# A nanobody interface on a Rap1a immunity protein domain

The target is a Rap1a immunity protein domain-containing protein, and the sequence used here may represent one domain of it. The site is a largely helical face presenting tyrosine, valine and alanine side chains, bordered by loops that carry charged residues.

Target sequence: MKKLLAALLFAASAASAQVTGNTLLDNIESNEYMLKSHALGYITGIFQFTRGTAHCSPDGVTFGQARDVVHNYLKIEPKYRHLDGYVIVVVVFGATWPCKGQI

Starting nanobody: QVQLQESGGGLVQPGGSLRLSCAASGSFDIILWMGWYRQAPGKQREQVATILGEGFTIYADSVKGRFTISRDNAKNTVYLQMNSLKPEDTAVYYCNAVSVDSGNTLSNSWGQGTQVTVSS

This is the structural model for those sequences.
């Protein structure tokens, strides 16, 4: 029982591995549609839920643009790819589409 | 928390140049974002330039080609080289930083501002 619980905890820890900038970059650039879709869903979920608070993108910005802005940052800044994907995405959106009078 | 100290503002003639500096100090793990905002009298604060990490830069359209942001991570200092200055660049320039601590918490910090005046 203790050894089985330890194995389950290791499996749960591995299965709960955090999405990082490395994960996002790999998934955006993957040849597998499911991985690309996961990255797009992750990025667009943050884009929609943080609109008006962490960023103020105009109405015409597409989900593809949001992904492309994140992708470009990840390609040129390897130093921070190990950080939480949420932190990277939120910071990139706030810098790209700042809210006037806020921050 | 992060404390920001600006320097380098002043009075300059149109077409002139200034270099702003902002040094960060205090308690933080990583400063992800450093940048400059400006506010003219009666206007909202607007982004001028931001640098994420070491080389990802974003500029307001009104300053592209004239202003250059750079960062010295060893000194936690951001610079704004302002060339070809115009009267419409007259404003208080504020340094801004977004930092992450060991608990993955984002913090947003502002300097006190430095006046830039462009007039003949």
């Amino acid at each position: 029982m203790k050894k089985l619980l330890a194995a389950l905890l290791f499996a749960a820890s591995a299965a709960s591995a955090q999405v990082t900038g490395n994960t996002l970059l790999d998934n955006i650039e993957s040849n597998e549609y499911m991985l690309k879709s996961h990255a797009l869903g992750y990025i667009t979920g943050i884009f929609q839920f943080t609109r008006g608070t962490a960023h103020c993108s105009p109405d015409g910005v597409t989900f593809g643009q949001a992904r492309d802005v994140v992708h470009n940052y990840l390609k040129i800044e390897p130093k921070y790819r190990h950080l939480d994907g949420y932190v990277i995405v939120v910071v990139v959106f706030g810098a790209t589409w700042p809210c006037k009078g806020q921050i | 928390q992060v404390q920001l100290q600006e320097s380098g503002g002043g009075l300059v003639q149109p077409g002139g140049s200034l270099r702003l500096s902002c040094a960060a100090s205090g308690s933080f793990d990583i400063i992800l974002w450093m940048g400059w905002y400006r506010q003219a009298p009666g206007k909202q604060r607007e982004q001028v330039a931001t640098i994420l990490g070491e080389g990802f830069t974003i500029y307001a359209d009104s300053v592209k080609g004239r202003f250059t942001i750079s960062r010295d991570n060893a000194k936690n200092t951001v610079y704004l080289q302002m060339n070809s200055l115009k009267p419409e660049d007259t404003a208080v320039y504020y340094c801004n930083a977004v930092s992450v601590d060991s608990g993955n918490t984002l913090s947003n910090s502002w300097g006190q501002g430095t006046q830039v005046t462009v007039s003949s």

Numbering is sequential along each chain and follows no antibody scheme. All structures and binding effects here come from computation, not measurement. Each candidate is built on and compared with the current lead, initially the starting nanobody.

## CDR1 and CDR2 against the helical face

The first candidate has phenylalanine in place of Leu32, a CDR1 residue that rests on the target's Tyr80, Leu83 and Val91. Taken on its own, the substitution appears to disfavor predicted binding and is dropped. No reliable pose emerges, so crowding by the rigid ring is only a conjecture.

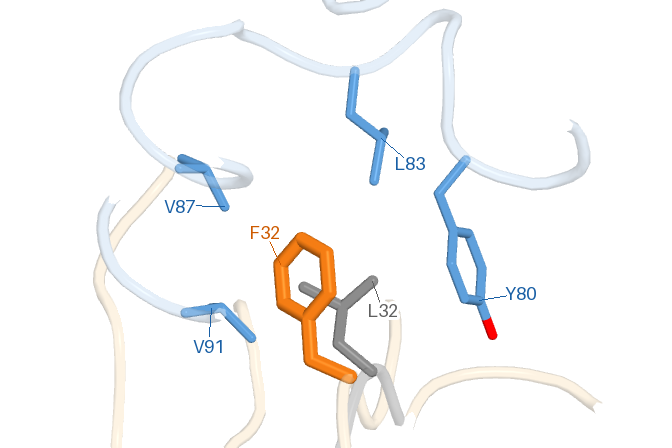
Phenylalanine in place of Leu32 near the target's Tyr80, Leu83 and Val91, with the old side chain gray, the new one orange and target residues blue. Here and below, any dashes link polar atoms that lie close in one sampled model; the text follows the consensus of the predictions, so the two can differ.

Next comes tryptophan in place of Ile58, which lies in CDR2 against the target's Ala95 and Thr96. Checked in silico, this looks like a downgrade. The binding mode is again uncertain, although an indole may simply be too large here.

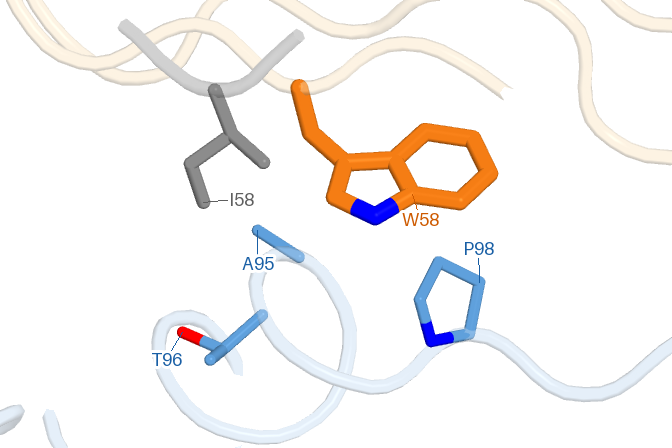
Tryptophan in place of Ile58, with the target's Ala95, Thr96 and Pro98.

The nanobody's Gly53, in CDR2, only grazes the target's Tyr73, Glu77 and Tyr80. With glutamine in its place, the computed verdict is destabilizing, and glycine stays. There is no dependable pose to interpret, but the loop may need glycine's small size or backbone freedom.

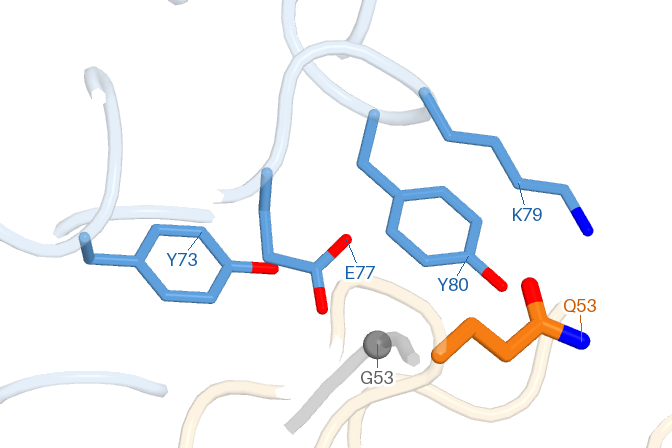
Glutamine in place of Gly53, laid onto the earlier pose, near the target's Tyr73, Glu77 and Tyr80.

Another candidate places arginine in place of Trp33, whose ring covers the target's Val91, Gly94 and Ala95 from CDR1. Predicted affinity improves greatly, and this becomes the current lead. Arginine still lies against Val91 and now hydrogen-bonds to its backbone. Its long stem probably preserves nonpolar contact while its tip satisfies a carbonyl oxygen.

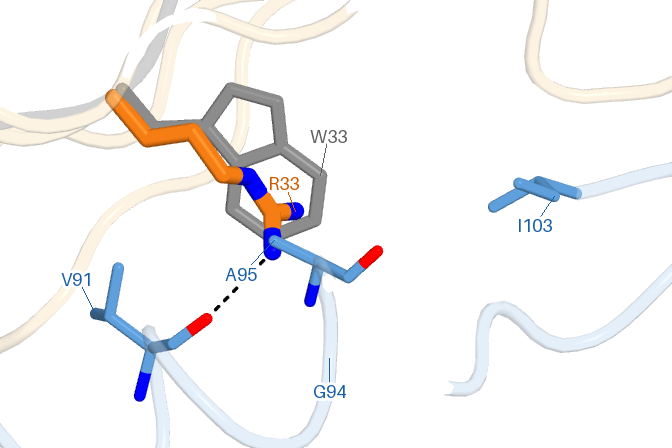
Arginine in place of Trp33, with the target's Val91, Gly94 and Ala95.

## The region around Glu77 and Tyr80

Glutamine in place of Gly53, the residue skimming the target's Tyr73, Glu77 and Tyr80, is now tried alongside the nanobody's Arg33. The model suggests that it strongly disfavors complex formation, and it is discarded. Glutamine reaches the target's Ile76 and Glu77, but the nanobody's Leu52 leaves Val91 and Ala95, and its framework Gln47 loses a hydrogen bond to the Ala95 backbone. Accommodating the side chain seems to unseat other parts of the interface.

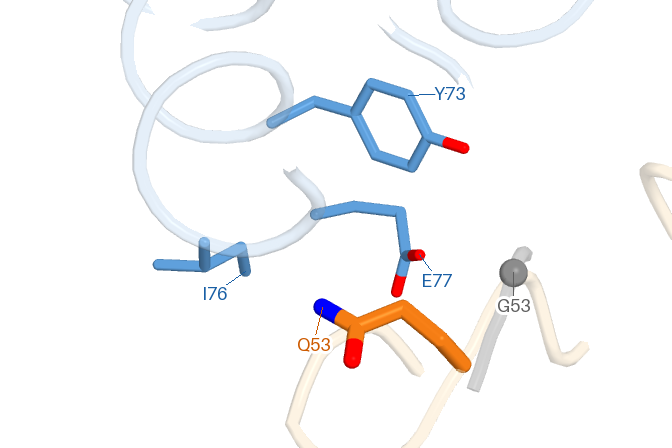
Glutamine in place of Gly53, with the old binder laid onto the new pose, beside the target's Tyr73, Ile76 and Glu77.

The nanobody's Glu54, also in CDR2, forms a salt bridge with the target's Lys79, a hydrogen bond with Tyr80 and a backbone hydrogen bond with Glu77. When glutamine is introduced in its place, the modelled complex is weaker, so glutamate is retained. Only the backbone bond survives. Since the side chains are similar in size, the missing charge is the likely cause.

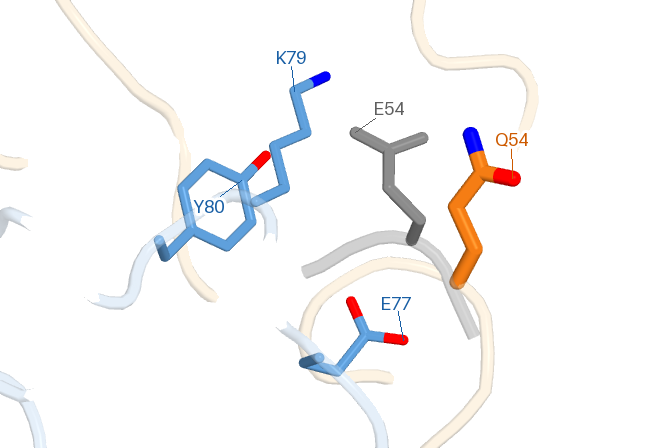
Glutamine in place of Glu54, with the target's Glu77, Lys79 and Tyr80.

Valine in place of Leu32 shortens the CDR1 side chain that meets the target's Tyr80, Leu83 and Val91. This appears neutral for predicted binding, and the current lead stands. Valine reaches only Val91, suggesting that the other contacts contribute little.

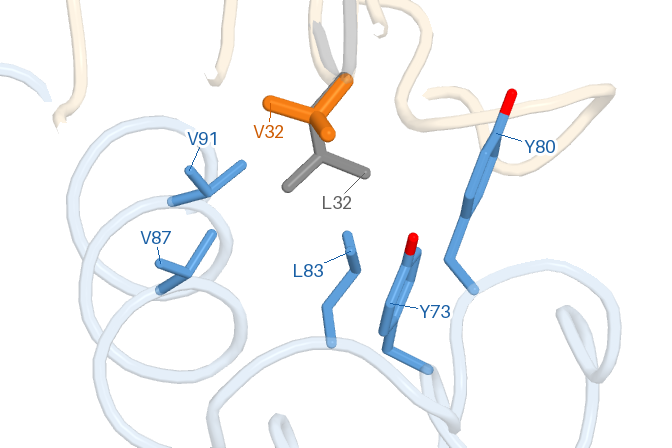
Valine in place of Leu32, near the target's Tyr80, Leu83 and Val91.

Alanine in place of Leu52 trims a CDR2 residue nestled against the target's Tyr73, Val91, Val92 and Ala95. In silico it looks like an upgrade, and it joins Arg33 in the current lead. Alanine itself hardly meets the target, but the nanobody's Arg33 now lies against Gly94 and Ala95, and its Thr50 against Ala95. Removing bulk plausibly lets these neighbors settle onto the helix.

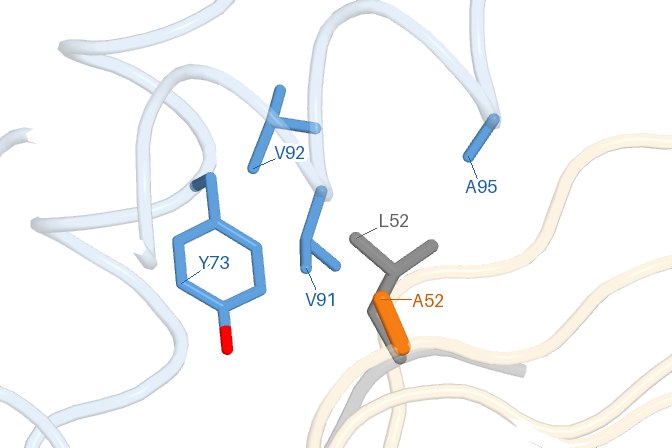
Alanine in place of Leu52, with the target's Tyr73, Val91, Val92 and Ala95.

## The surface formed by Tyr73, Ile76 and Val92

The nanobody's Phe56, in CDR2, rests on the target's Tyr73, Ile76 and Val92, with a backbone hydrogen bond to Glu77. One candidate combines leucine in place of Phe56 with leucine in place of the lightly contacting Gly53. The pair is computed to be strongly destabilizing and is rejected. The nanobody adopts a different pose, with Leu53 on the target's Val87 and Leu56 on Tyr80, Leu83, Ile88 and Val91. Either substitution could be responsible.

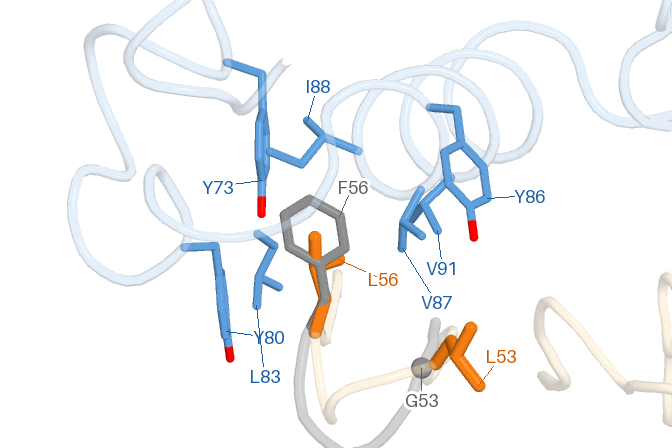
Leucines in place of Gly53 and Phe56, with the old binder laid onto the new pose, near the target's Tyr80, Leu83, Val87, Ile88 and Val91.

Methionine in place of Phe56 offers the same patch a flexible, nonpolar chain. Predicted affinity declines from the current lead. Methionine keeps the target's Tyr73 and the backbone bond to Glu77 but misses Ile76 and Val92, so hydrophobicity alone seems unable to replace the ring's breadth.

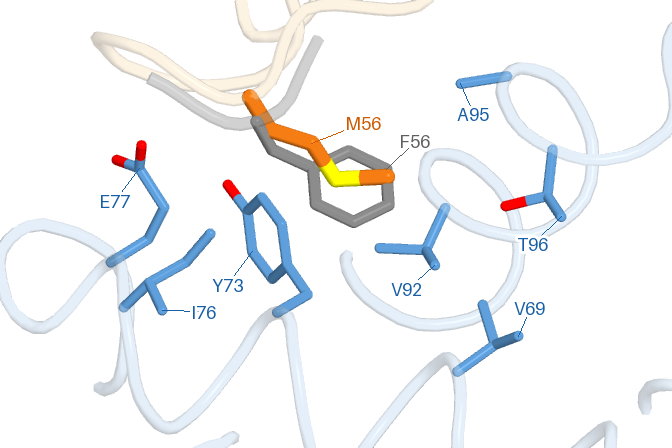
Methionine in place of Phe56, with the target's Tyr73, Ile76, Glu77 and Val92.

Arginine in place of Phe56 brings a positive charge to this patch, close to the target's Glu77. In the model it strongly disfavors complex formation. No trustworthy pose results, though a charged group would presumably be costly to bury on a nonpolar surface.

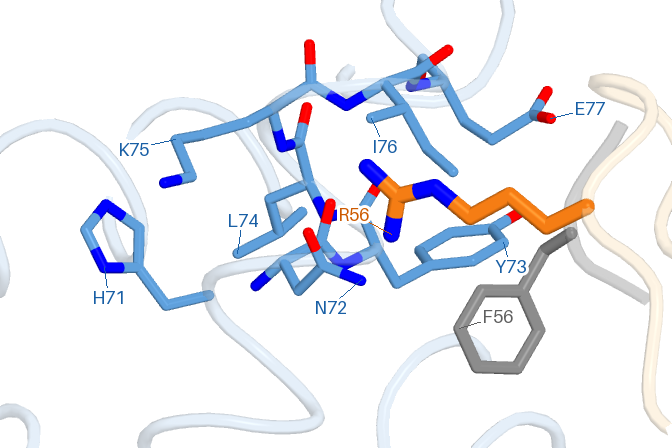
Arginine in place of Phe56, laid onto the earlier pose, near the target's Tyr73, Ile76 and Glu77.

When glycine is introduced in place of Phe56, removing that side chain altogether, the predicted complex is much weaker. This candidate also lacks a reliable pose; it probably leaves the patch uncovered and the loop looser. Phenylalanine remains in the current lead.

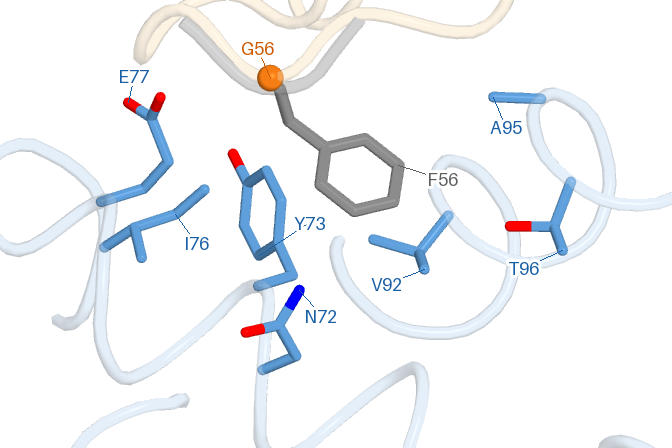
Glycine in place of Phe56, laid onto the earlier pose, near the target's Tyr73, Ile76 and Val92.

## CDR3 and the helix around Val91

The nanobody's Ser102, in CDR3, has no persistent contact with the target. Arginine in its place appears binding-neutral in the prediction and is not adopted. It finds no steady partner either, as expected for a position facing solvent.

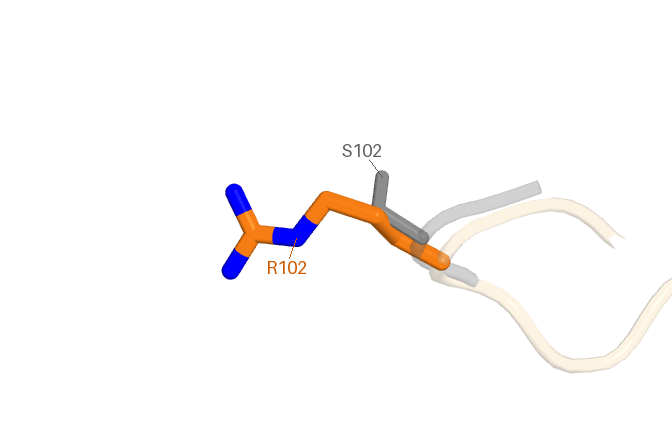
Arginine in place of Ser102, with no target residue close enough to be drawn.

The next candidate pairs phenylalanine in place of Leu32, which touches the target's Tyr80, Leu83 and Val91, with leucine in place of Ala52, which only brushes Tyr73, Glu77 and Val91. Computationally, it looks like a downgrade and is set aside. Both larger residues contact more of the target, yet the nanobody's Arg33 loses its hydrogen bond to Val91 and its contact with Gly94. The added bulk may displace this arginine, although the substitutions cannot be judged separately.

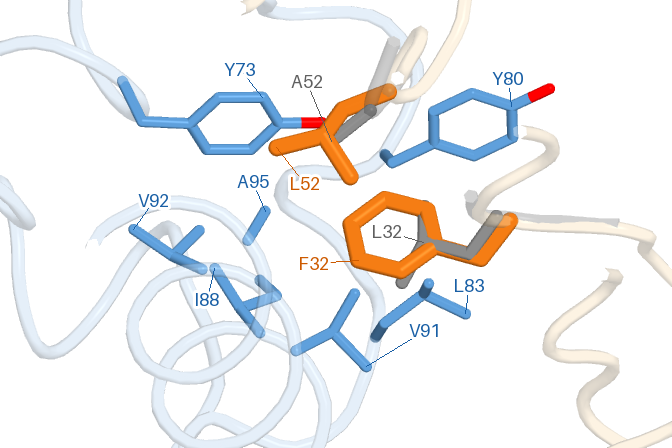
Phenylalanine in place of Leu32 and leucine in place of Ala52, with the target's Tyr73, Tyr80, Val91 and Val92.

## CDR2 and the adjoining CDR1 contacts

Arginine in place of Gly55, whose backbone hydrogen-bonds to the target's Glu77, is combined with valine in place of Ile58, which contacts Ala95 and Thr96. The computed verdict is stabilizing, and both enter the current lead. Arginine keeps the backbone bond without forming a salt bridge, while valine retains only Ala95. The nanobody's Glu54 now rests on the target's Tyr80 but also approaches the like-charged Glu77. Arginine might offset that repulsion, but the contacts do not clearly explain the gain or assign it to either substitution.

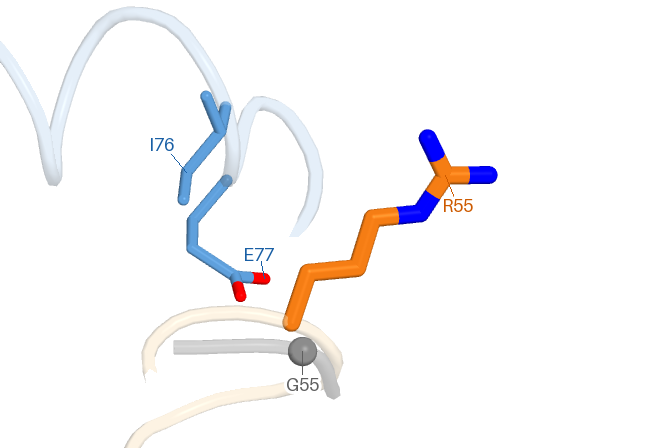
Arginine in place of Gly55, with the target's Ile76 and Glu77.

Another candidate has phenylalanine in place of Gly53, which skims the target's Tyr73, Glu77 and Tyr80, and asparagine in place of Phe56, which covers Tyr73, Ile76 and Val92. Predicted affinity falls far below the current lead. The new ring makes broad contact and asparagine hydrogen-bonds to Tyr73, but the nanobody's Arg33 no longer packs against Val91, and its Gln44 and Gln47 lose their respective links to Lys100 and Ala95. Local gains seem to come at the expense of overall seating.

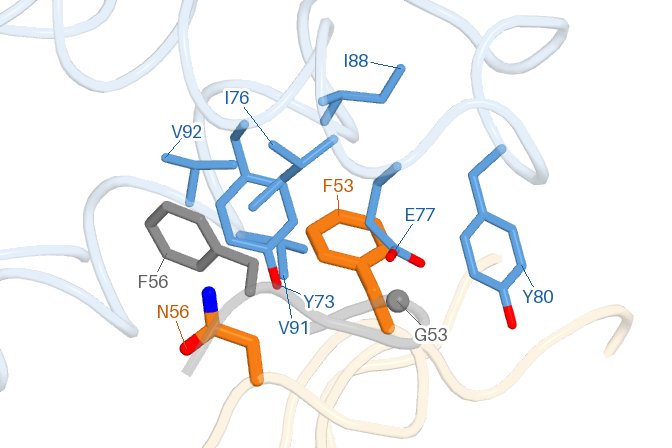
Phenylalanine in place of Gly53 and asparagine in place of Phe56, with the target's Tyr73, Ile76, Tyr80 and Val91.

Serine in place of Leu32 sets a small polar group where leucine meets the target's Tyr80, Leu83 and Val91. It likely leaves modelled complex formation unaffected, and leucine is kept. Like valine, serine touches only Val91, again implying that little depends on filling this space.

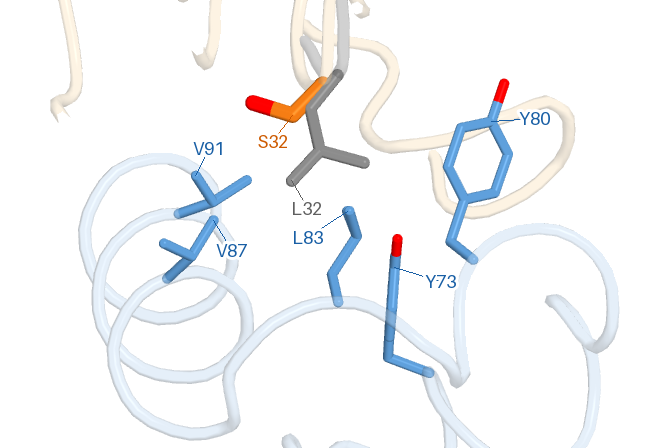
Serine in place of Leu32, near the target's Tyr80, Leu83 and Val91.

Leucine in place of Thr50, a CDR2 contact with the target's Ala95, is tried with leucine in place of Gly53, at the edge of Tyr73, Glu77 and Tyr80. When both are introduced, the computed complex is much weaker, and neither is kept. The pose shifts: Leu53 lodges against the target's Tyr73, Tyr80, Val91 and Val92, Leu50 finds no steady partner, and the nanobody's Arg33 loses its hold on Val91 and Ala95. This resembles other candidates enlarged at position 53, although Leu50 may contribute.

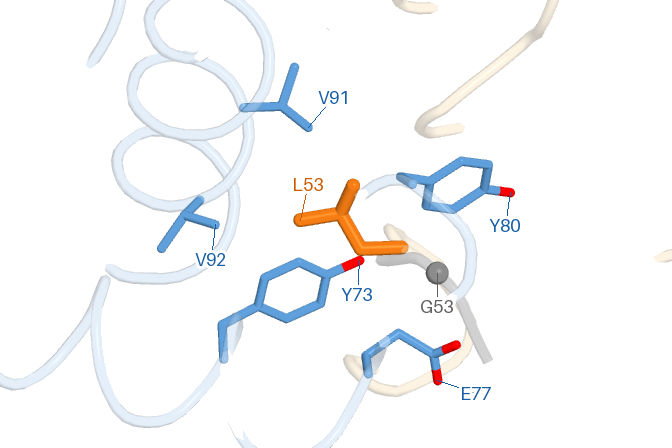
Leucine in place of Gly53, with the target's Tyr73, Tyr80, Val91 and Val92.

Valine in place of Ile30, a CDR1 contact with the target's Leu83, accompanies threonine in place of Phe56, the ring over Tyr73, Ile76 and Val92. Together they appear to disfavor predicted binding and are dropped. Valine touches Tyr80 instead, while threonine adds a hydrogen bond to Glu77 but abandons Ile76 and Val92. Lost nonpolar coverage would fit the other results at position 56, though valine's share is unknown.

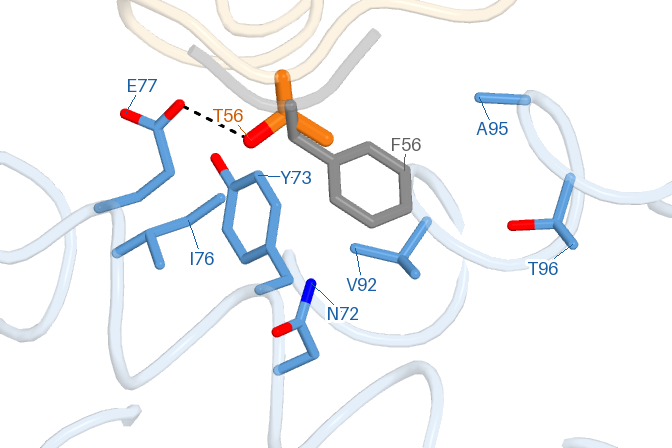
Threonine in place of Phe56, with the target's Tyr73, Ile76, Glu77 and Val92.

## The interface as a whole

The best design carries arginine in place of Trp33, alanine in place of Leu52, arginine in place of Gly55 and valine in place of Ile58. It is predicted to bind far better than the starting nanobody, with a confidently modelled interface.

Final nanobody: QVQLQESGGGLVQPGGSLRLSCAASGSFDIILRMGWYRQAPGKQREQVATIAGERFTVYADSVKGRFTISRDNAKNTVYLQMNSLKPEDTAVYYCNAVSVDSGNTLSNSWGQGTQVTVSS

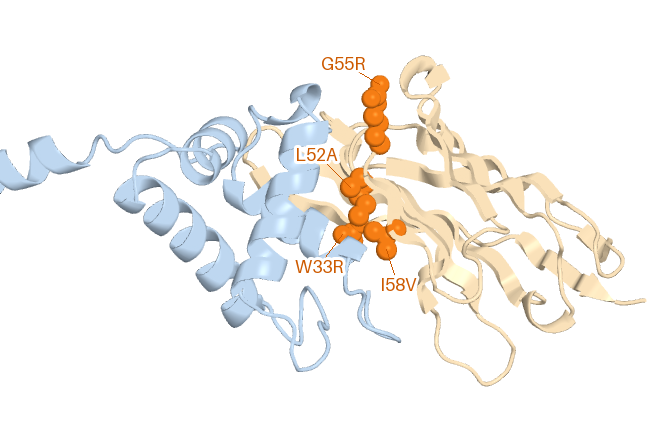
The final complex, with the target pale blue, the binder pale orange and the side chains that differ from the start as orange spheres.

The predictions favor a nanobody seated closely on the target's helix from Val91 to Ala95, with arginine at binder position 33 bonding to the backbone and a small residue at 52 leaving it room. In CDR2, they favor phenylalanine at 56 over the target's Tyr73, Ile76 and Val92, a negative charge at 54 for Lys79, and backbone hydrogen bonds to Glu77. Arg55 and Val58 are supported only as a pair. The nanobody's framework residues Gln44, Arg45 and Gln47 and its CDR3 residues Val100, Asn104 and Leu106 extend the interface, but their preferences are untested.

Binder position 32 tolerates smaller side chains, and position 102 appears indifferent to arginine. The predictions argue against any of the tested replacements for Gly53 or Phe56, and against large rings at 32 or 58. Extra contacts seem to offer little when they pull Arg33 or the framework away from the target.